Client: A phenylalanine sits among the strands of the site on this methyltransferase. How does the minibinder meet it?

The target sequence is MKKKYILDVTCGTRSIWKNKNHPAVLYCDIRKEPKGFIKEKPNLEVCPDKIIDFRNLPFPDRSFKLIVFDPPQMKEGKAGKGCMLKMYGSLDRNSWESDLKKGFDECWRVLQDYGILIFKWNEISIKKEKVFELFDVRPLFGHVTNKSSKNTIWATYMKIPKSES

The starting design is GEEELEAYFRSQGLSPEEARVAARLMRAFQDQAEASGGPPTLDELIDAVRRAARDIAELFAESDDDQAQFSFNYAVGLAMIRVVEELRS

The two are predicted to dock like this:
Amino acid sequence: MKKKYILDVTCGTRSIWKNKNHPAVLYCDIRKEPKGFIKEKPNLEVCPDKIIDFRNLPFPDRSFKLIVFDPPQMKEGKAGKGCMLKMYGSLDRNSWESDLKKGFDECWRVLQDYGILIFKWNEISIKKEKVFELFDVRPLFGHVTNKSSKNTIWATYMKIPKSES
Amino acid sequence: GEEELEAYFRSQGLSPEEARVAARLMRAFQDQAEASGGPPTLDELIDAVRRAARDIAELFAESDDDQAQFSFNYAVGLAMIRVVEELRS
């Protein structure tokens, strides 16, 4: 496998990427799904370069300059059965705090000093305050998309070594 | 200048829109450094990048498009990495 400096631990169908085959990006997901797994969108697939669990990343410390962490929401009831579940998966209602915390900490571990972690959260079932309090660091900046009553949050972190903070 | 920075970021794999955002951030940093008479400290850099990121974020604030929101954060993130690399080199 070629050495790559950018890690997407939750690549899914790679919908956030304008370049879905970026040469510097290692696209990872816990899932692999063939084209046609979503009948409404037949060209979509989940085809990671490496199948991984973001709670236990198989990479050395300080391996990547930039990491993307866009974990799934907890999808229950009607939301847990539709196109969104197929595209994004769902958090486990019994362990989501531990799963998110471990995932963030693993991303942080494999992130280089002064590296960038981009975190996305969508406040469907779990409020942002409960999620962000799990993480031991503060973002450099973040914003909420307010236009459609959706509470999508993008937060960007930089790993600043403690000897300089 | 600005065109040279955009070309540089495109050569690094950024889309035209991403490269424009990254170039604007780099230019803002360069302009501040020239006005201050020398390179900033790390704390000053972080504060300047936060201010620049907030200003640029307003350009994307009304978008529901995850790809647009990610592209903004990605371009800013890459620019920040490069600025820090320049300061520490």

Consultant: That is target F141, which touches binder A53 on helix 3 and F72 and V76 on helix 4. Helix 4 supplies most of the interface, lying across largely hydrophobic strands. Every structure and outcome here is a computed prediction, not a laboratory measurement.

Client: Take binder mutations N73Y, G77K and M80K, on helix 4. N73 touches target I118 and hydrogen-bonds to T156, G77 grazes L66 and I116, and M80 rests against I116 and M158. Does this variant hold on as well as before?

Consultant: No, it is predicted to hold far less well, with no reliable placement on the target. Two lysines facing hydrophobic side chains are a plausible cause.

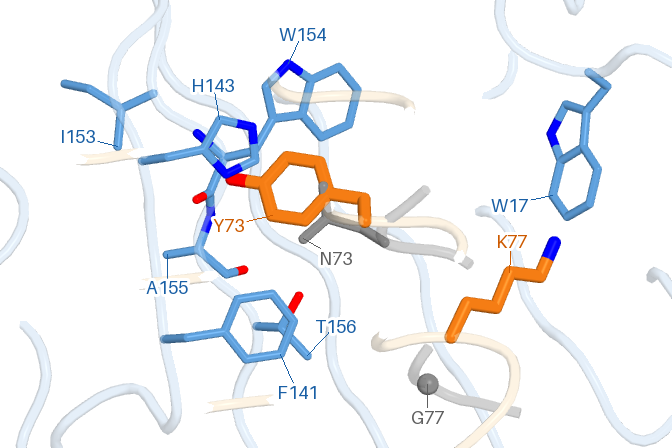
N73Y and G77K near target F141, H143 and T156, with old side chains gray, new ones orange and target residues blue. Throughout, dashed lines are the polar contacts of just the one model drawn; the text goes by what most predictions agree on, which may be fewer bonds.

Client: Loop residue D64 skims target T145. On helix 4, D66 pairs with target K120, Q69 hydrogen-bonds to H143, and both touch W154. Is binding preserved, improved or reduced following D64E, D66A and Q69M?

Consultant: Greatly reduced, in the prediction, and no dependable pose emerges. Removing the charge opposite K120 may contribute.

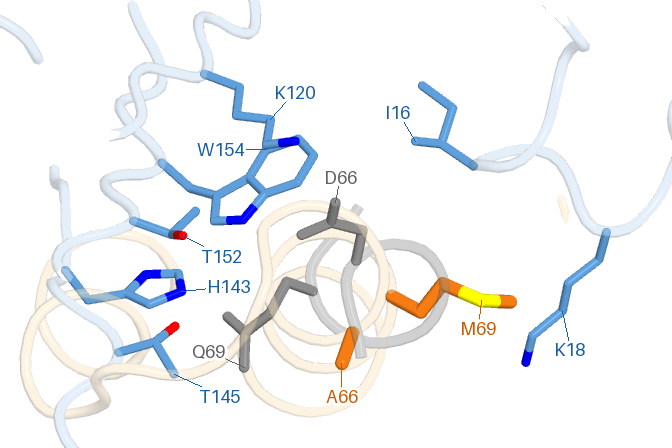
Q69M and D66A near target K120, H143 and W154.

Client: Binder A61, ending helix 3, brushes target T145 and N146, and E62 brushes K147. Q67 hydrogen-bonds to the backbone of target S15 and W17 and touches I16 and K18. Are A61S, E62D and Q67D likely to gain or lose affinity?

Consultant: Likely neither; predicted affinity holds, and the start remains the working design. S61 has no lasting contact, D62 still brushes K147, and D67 keeps only I16. The glutamine's hydrogen bonds seem dispensable.

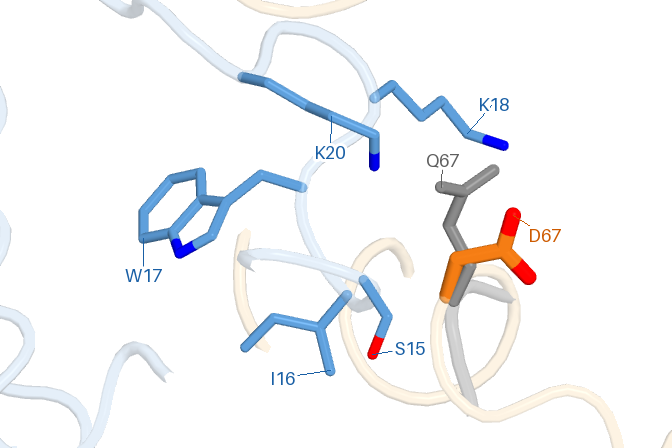
Q67D near target S15, I16, W17 and K18.

Client: Loop residue G13 grazes target H22, F72 lies against F141 and H143, and G77 skims L66 and I116. How does a variant with G13L, F72T and G77I compare with the working design?

Consultant: It is predicted to bind far worse. L13 reaches target H22 and P23, and I77 meets L66, I116, I118 and T156, but T72 loses contact. Binder N73 and V76 also lose their partners, although M80 picks up F141. Bulk at 77 may displace the helix while the smaller threonine gives up aromatic packing.

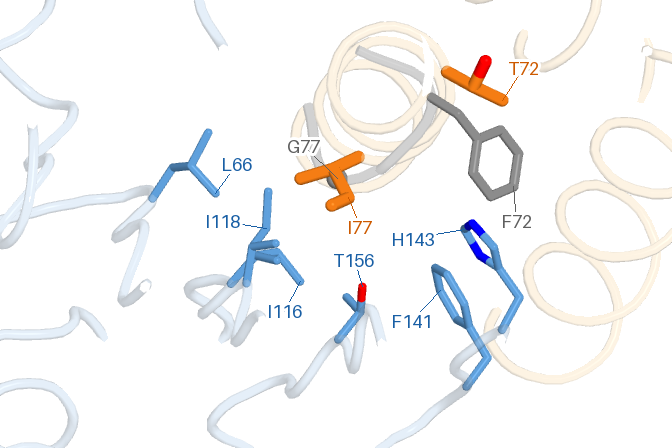
G77I and F72T near target I116, I118, F141 and H143.

Client: Consider D66Y, F70V, S71D and G77I on helix 4. D66 contacts target K120 and W154, while F70 nestles among I16, W17, V68, I118 and W154. S71 lightly touches target K18, as G77 does L66 and I116. Does the variant hold on as well?

Consultant: No, its modelled hold is far weaker, with no trustworthy pose. Valine probably underfills the phenylalanine's pocket, though the other mutations could matter too.

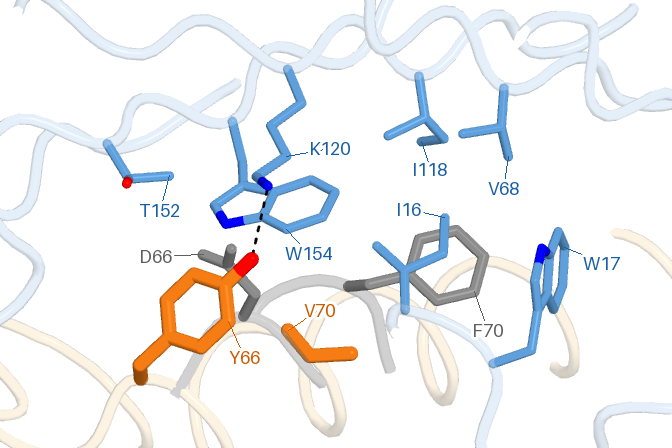
F70V and D66Y near target W17, I118, K120 and W154.

Client: Binder Y74, on helix 4, touches target I6, W17 and L66 and hydrogen-bonds to H22. D66 has its salt bridge and G77 its faint contacts. Do D66Q, Y74N and G77Y preserve, improve or reduce binding?

Consultant: They sharply reduce predicted binding. Q66 hydrogen-bonds to target S149 instead, N74 keeps only L66, and Y77 meets I116 and T156. Binder I81 loses target L66. Lost charge pairing, thinner hydrophobic cover and crowding may each contribute.

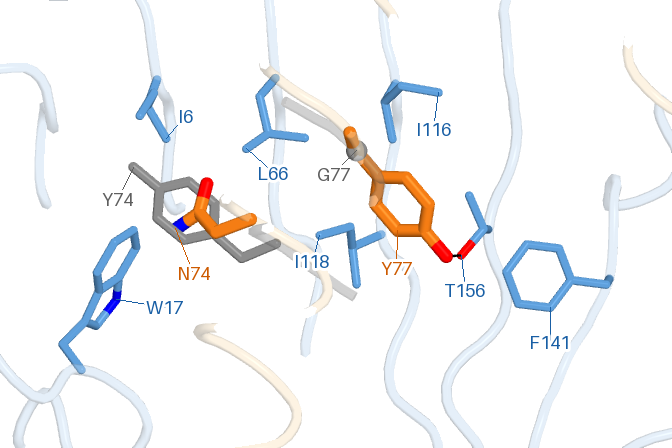
Y74N and G77Y near target W17, L66, I116 and T156.

Client: The binder's loop residue S15 grazes target K18, and R50 on helix 3 touches L140 and hydrogen-bonds to its backbone. G77 skims target L66 and I116, and V84 contacts Y114 and M158. Would S15W, R50I, G77P and V84F gain or lose affinity?

Consultant: They are expected to lose a great deal, and the binder has no convincing placement. Proline may well disrupt helix 4.

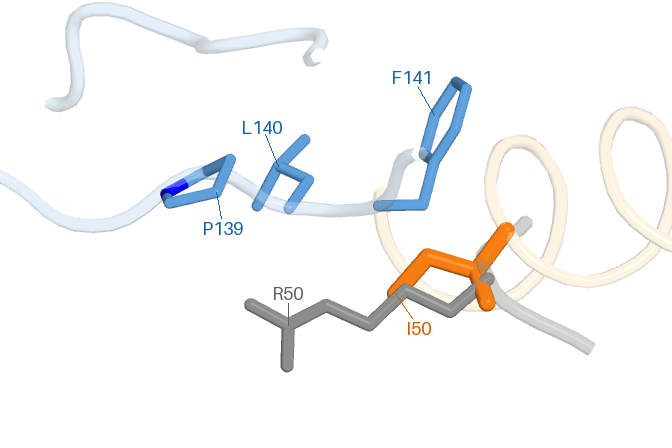
R50I near target P139, L140 and F141.

Client: Binder L25 on helix 2 and P39 in a loop make no stable contact, while V84 meets target Y114 and M158. Following L25F, P39R and V84M, how does the binder compare?

Consultant: It is predicted to bind better and becomes the working design. M84 keeps both partners, while F25 and R39 have no settled ones. Binder L42 gains target E164, S71 gains K18, M80 trades M158 for F141, and F70 loses I118. Flexible methionine may fit its patch better, but its effect is not isolated.

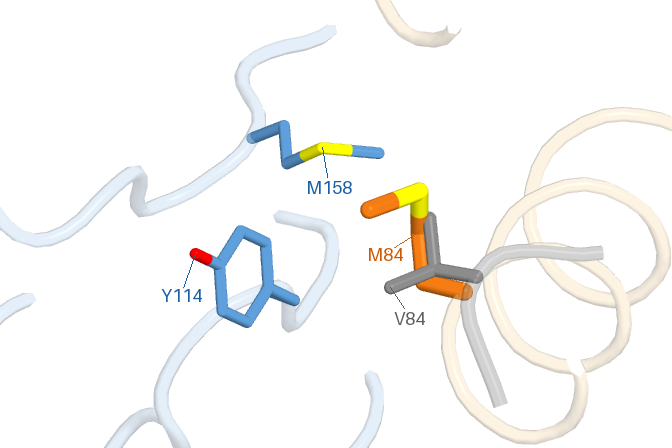
V84M near target Y114 and M158.

Client: In that design, R50 holds target L140 and D64 hydrogen-bonds to S148. F70 touches target I16, W17, V68 and W154, and M80 touches I116 and F141. With R50L, D64P, F70Y and M80K, does it hold on as well?

Consultant: No, far less well by prediction, without a reliable pose. Putting a hydroxyl and a charge into hydrophobic surroundings is probably costly.

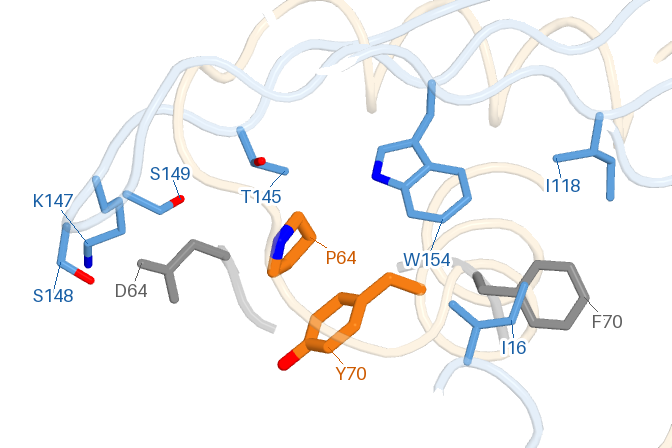
F70Y and D64P near target I16, S148 and W154.

Client: Binder G13 grazes target N19 and H22, and Q69 contacts H143, T145 and W154. Further along helix 4, V76 touches target F141 and E85 pairs with K65. Is binding preserved, improved or reduced after G13T, Q69S, V76D and E85Q?

Consultant: Computed binding is greatly reduced, and the placement is uncertain. Aspartate against the F141 ring is a likely liability, as is neutralizing K65's partner.

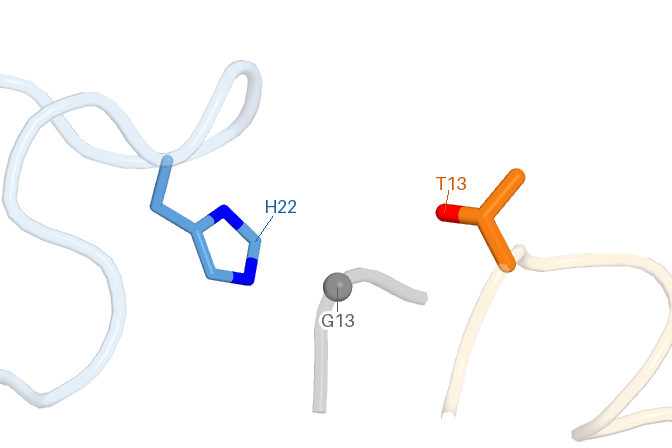
G13T near target H22.

Client: On helix 4, L78 touches target L66, I81 touches K65, L66 and I116, and E85 pairs with K65. Should L78P, I81L and E85D gain or lose affinity?

Consultant: A large loss is predicted. P78 only grazes target L66, L81 keeps just K65, and D85 loses the salt bridge. Proline may distort the helix, and aspartate may be too short to reach.

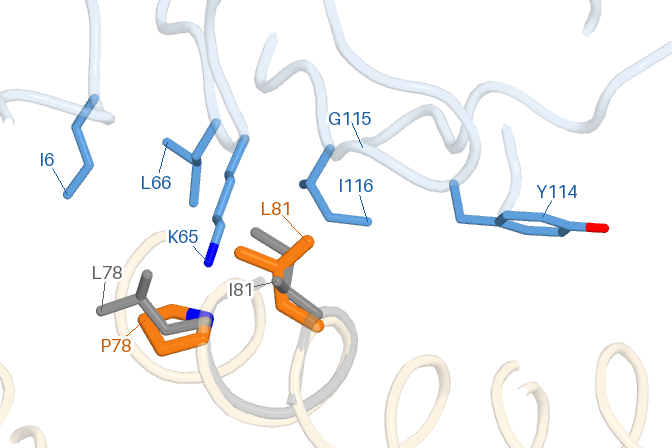
I81L and L78P near target K65, L66 and I116.

Client: Binder D55 and A57 on helix 3 and R82 on helix 4 have no regular partners. Y74 contacts target I6, W17, L66 and H22. How does the variant with D55E, A57S, Y74L and R82D compare?

Consultant: It is predicted to bind far better and becomes the working design. S57 hydrogen-bonds to the backbone of target G142, L74 keeps W17 and L66, and E55 and D82 remain unengaged. Binder F25 now reaches target F141, F29 reaches M158, and R39 replaces L42 against E164, while polar links to H22 and K18 disappear. Leucine may preserve hydrophobic cover that asparagine could not, while letting helices 2 and 3 settle closer. No single mutation can take the credit.

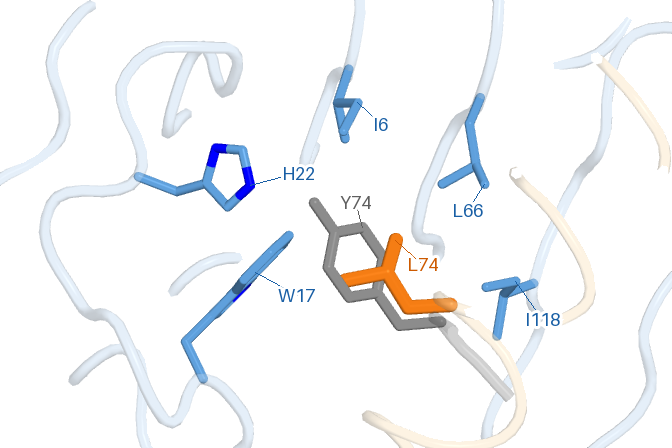
Y74L near target I6, W17, H22 and L66.

Client: Now F29 on helix 2 touches target L140 and M158, and I46 on helix 3 touches R138. Q67 retains its backbone hydrogen bonds, and Q69 contacts target H143, T145 and W154. With F29M, I46W, Q67V and Q69I, does the binder hold on as well?

Consultant: Yes, about as well in the prediction, so the working design stays. M29 merely brushes target M158, W46 meets L140, V67 keeps I16 and K18, and I69 keeps T145 and W154. New packing by binder L42 and L45 may offset the losses.

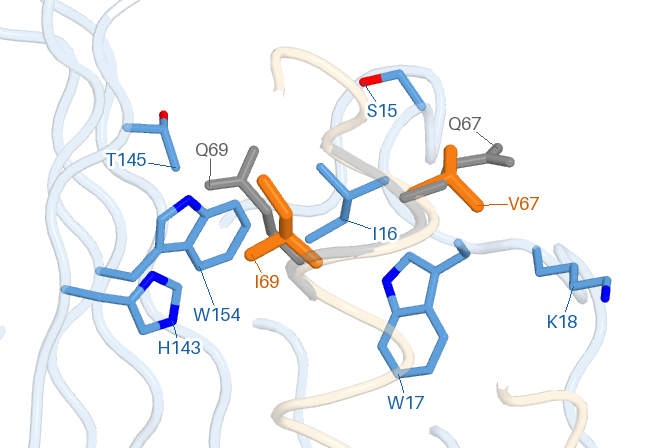
Q67V and Q69I near target I16, K18, T145 and W154.

Client: Q69 has those same partners. N73 touches target I118 and F141 and hydrogen-bonds to H143 and T156, and M84 meets Y114 and M158. Do Q69A, N73I and M84L preserve, improve or reduce binding?

Consultant: Predicted binding is preserved, and the mutations are not carried forward. A69 keeps target W154, I73 lies against I118, F141 and H143, and L84 keeps both partners. Nonpolar packing can apparently substitute for hydrogen bonds here.

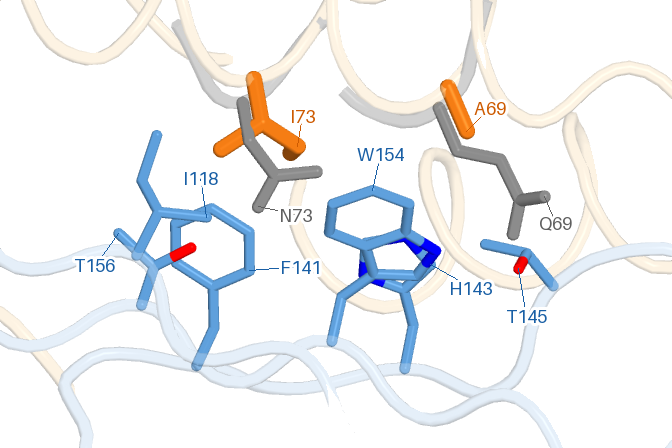
N73I and Q69A near target I118, F141, H143 and W154.

Client: On helix 3, D43 pairs with target R138 and S57 bonds to the G142 backbone. Q69 again meets target H143, T145 and W154. Are D43E, S57D and Q69W likely to gain or lose affinity?

Consultant: Likely neither; modelled affinity holds and the working design is unchanged. E43 loses the salt bridge, D57 only skims target G142, H143 and V144, and W69 rests on T152 and W154. Either the serine's bond and that bridge matter little, or tryptophan compensates.

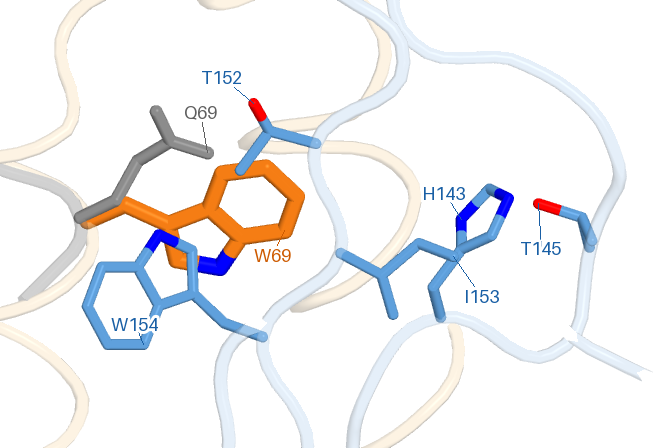
Q69W near target H143, T152 and W154.

Client: Which design comes out best overall?

Consultant: The one carrying L25F, P39R, D55E, A57S, Y74L, R82D and V84M. It has a confidently modelled interface and is predicted to bind far better than the start.

Its sequence is GEEELEAYFRSQGLSPEEARVAARFMRAFQDQAEASGGRPTLDELIDAVRRAAREISELFAESDDDQAQFSFNLAVGLAMIDVMEELRS

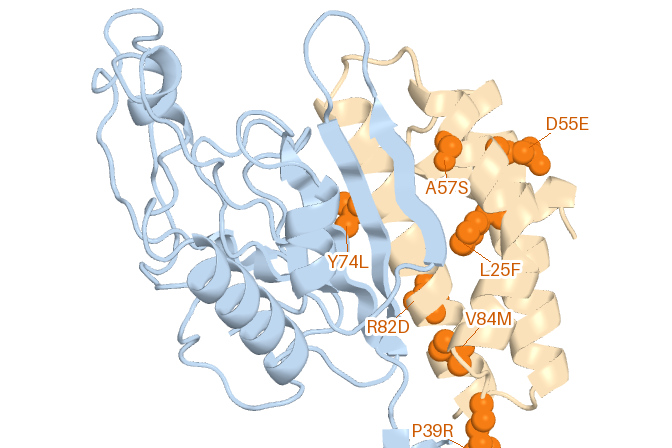
The whole final complex, with the target pale blue, the binder pale orange and side chains that differ from the start as orange spheres.

Client: What does this target want from a binder?

Consultant: The predictions favor an unbroken helix 4 with a hydrophobic face. That means F70 in the pocket by target W17 and W154, leucine at 74, nonpolar V76, L78, M80 and I81, and methionine or leucine at 84 against target Y114 and M158. Binder F25, A53 and I56 help surround target F141. At the edges, they favor binder D66 and E85 opposite target K120 and K65, and arginines near target E164. Binder positions 67 and 69 accept varied side chains, and 73 takes asparagine or isoleucine.

They disfavor proline within helix 4, charges at 76 or 80, and smaller side chains at 70 or 72. Every variant replacing binder G77 or D66 also fares far worse. Because the mutations all come in groups, each of these preferences remains an inference.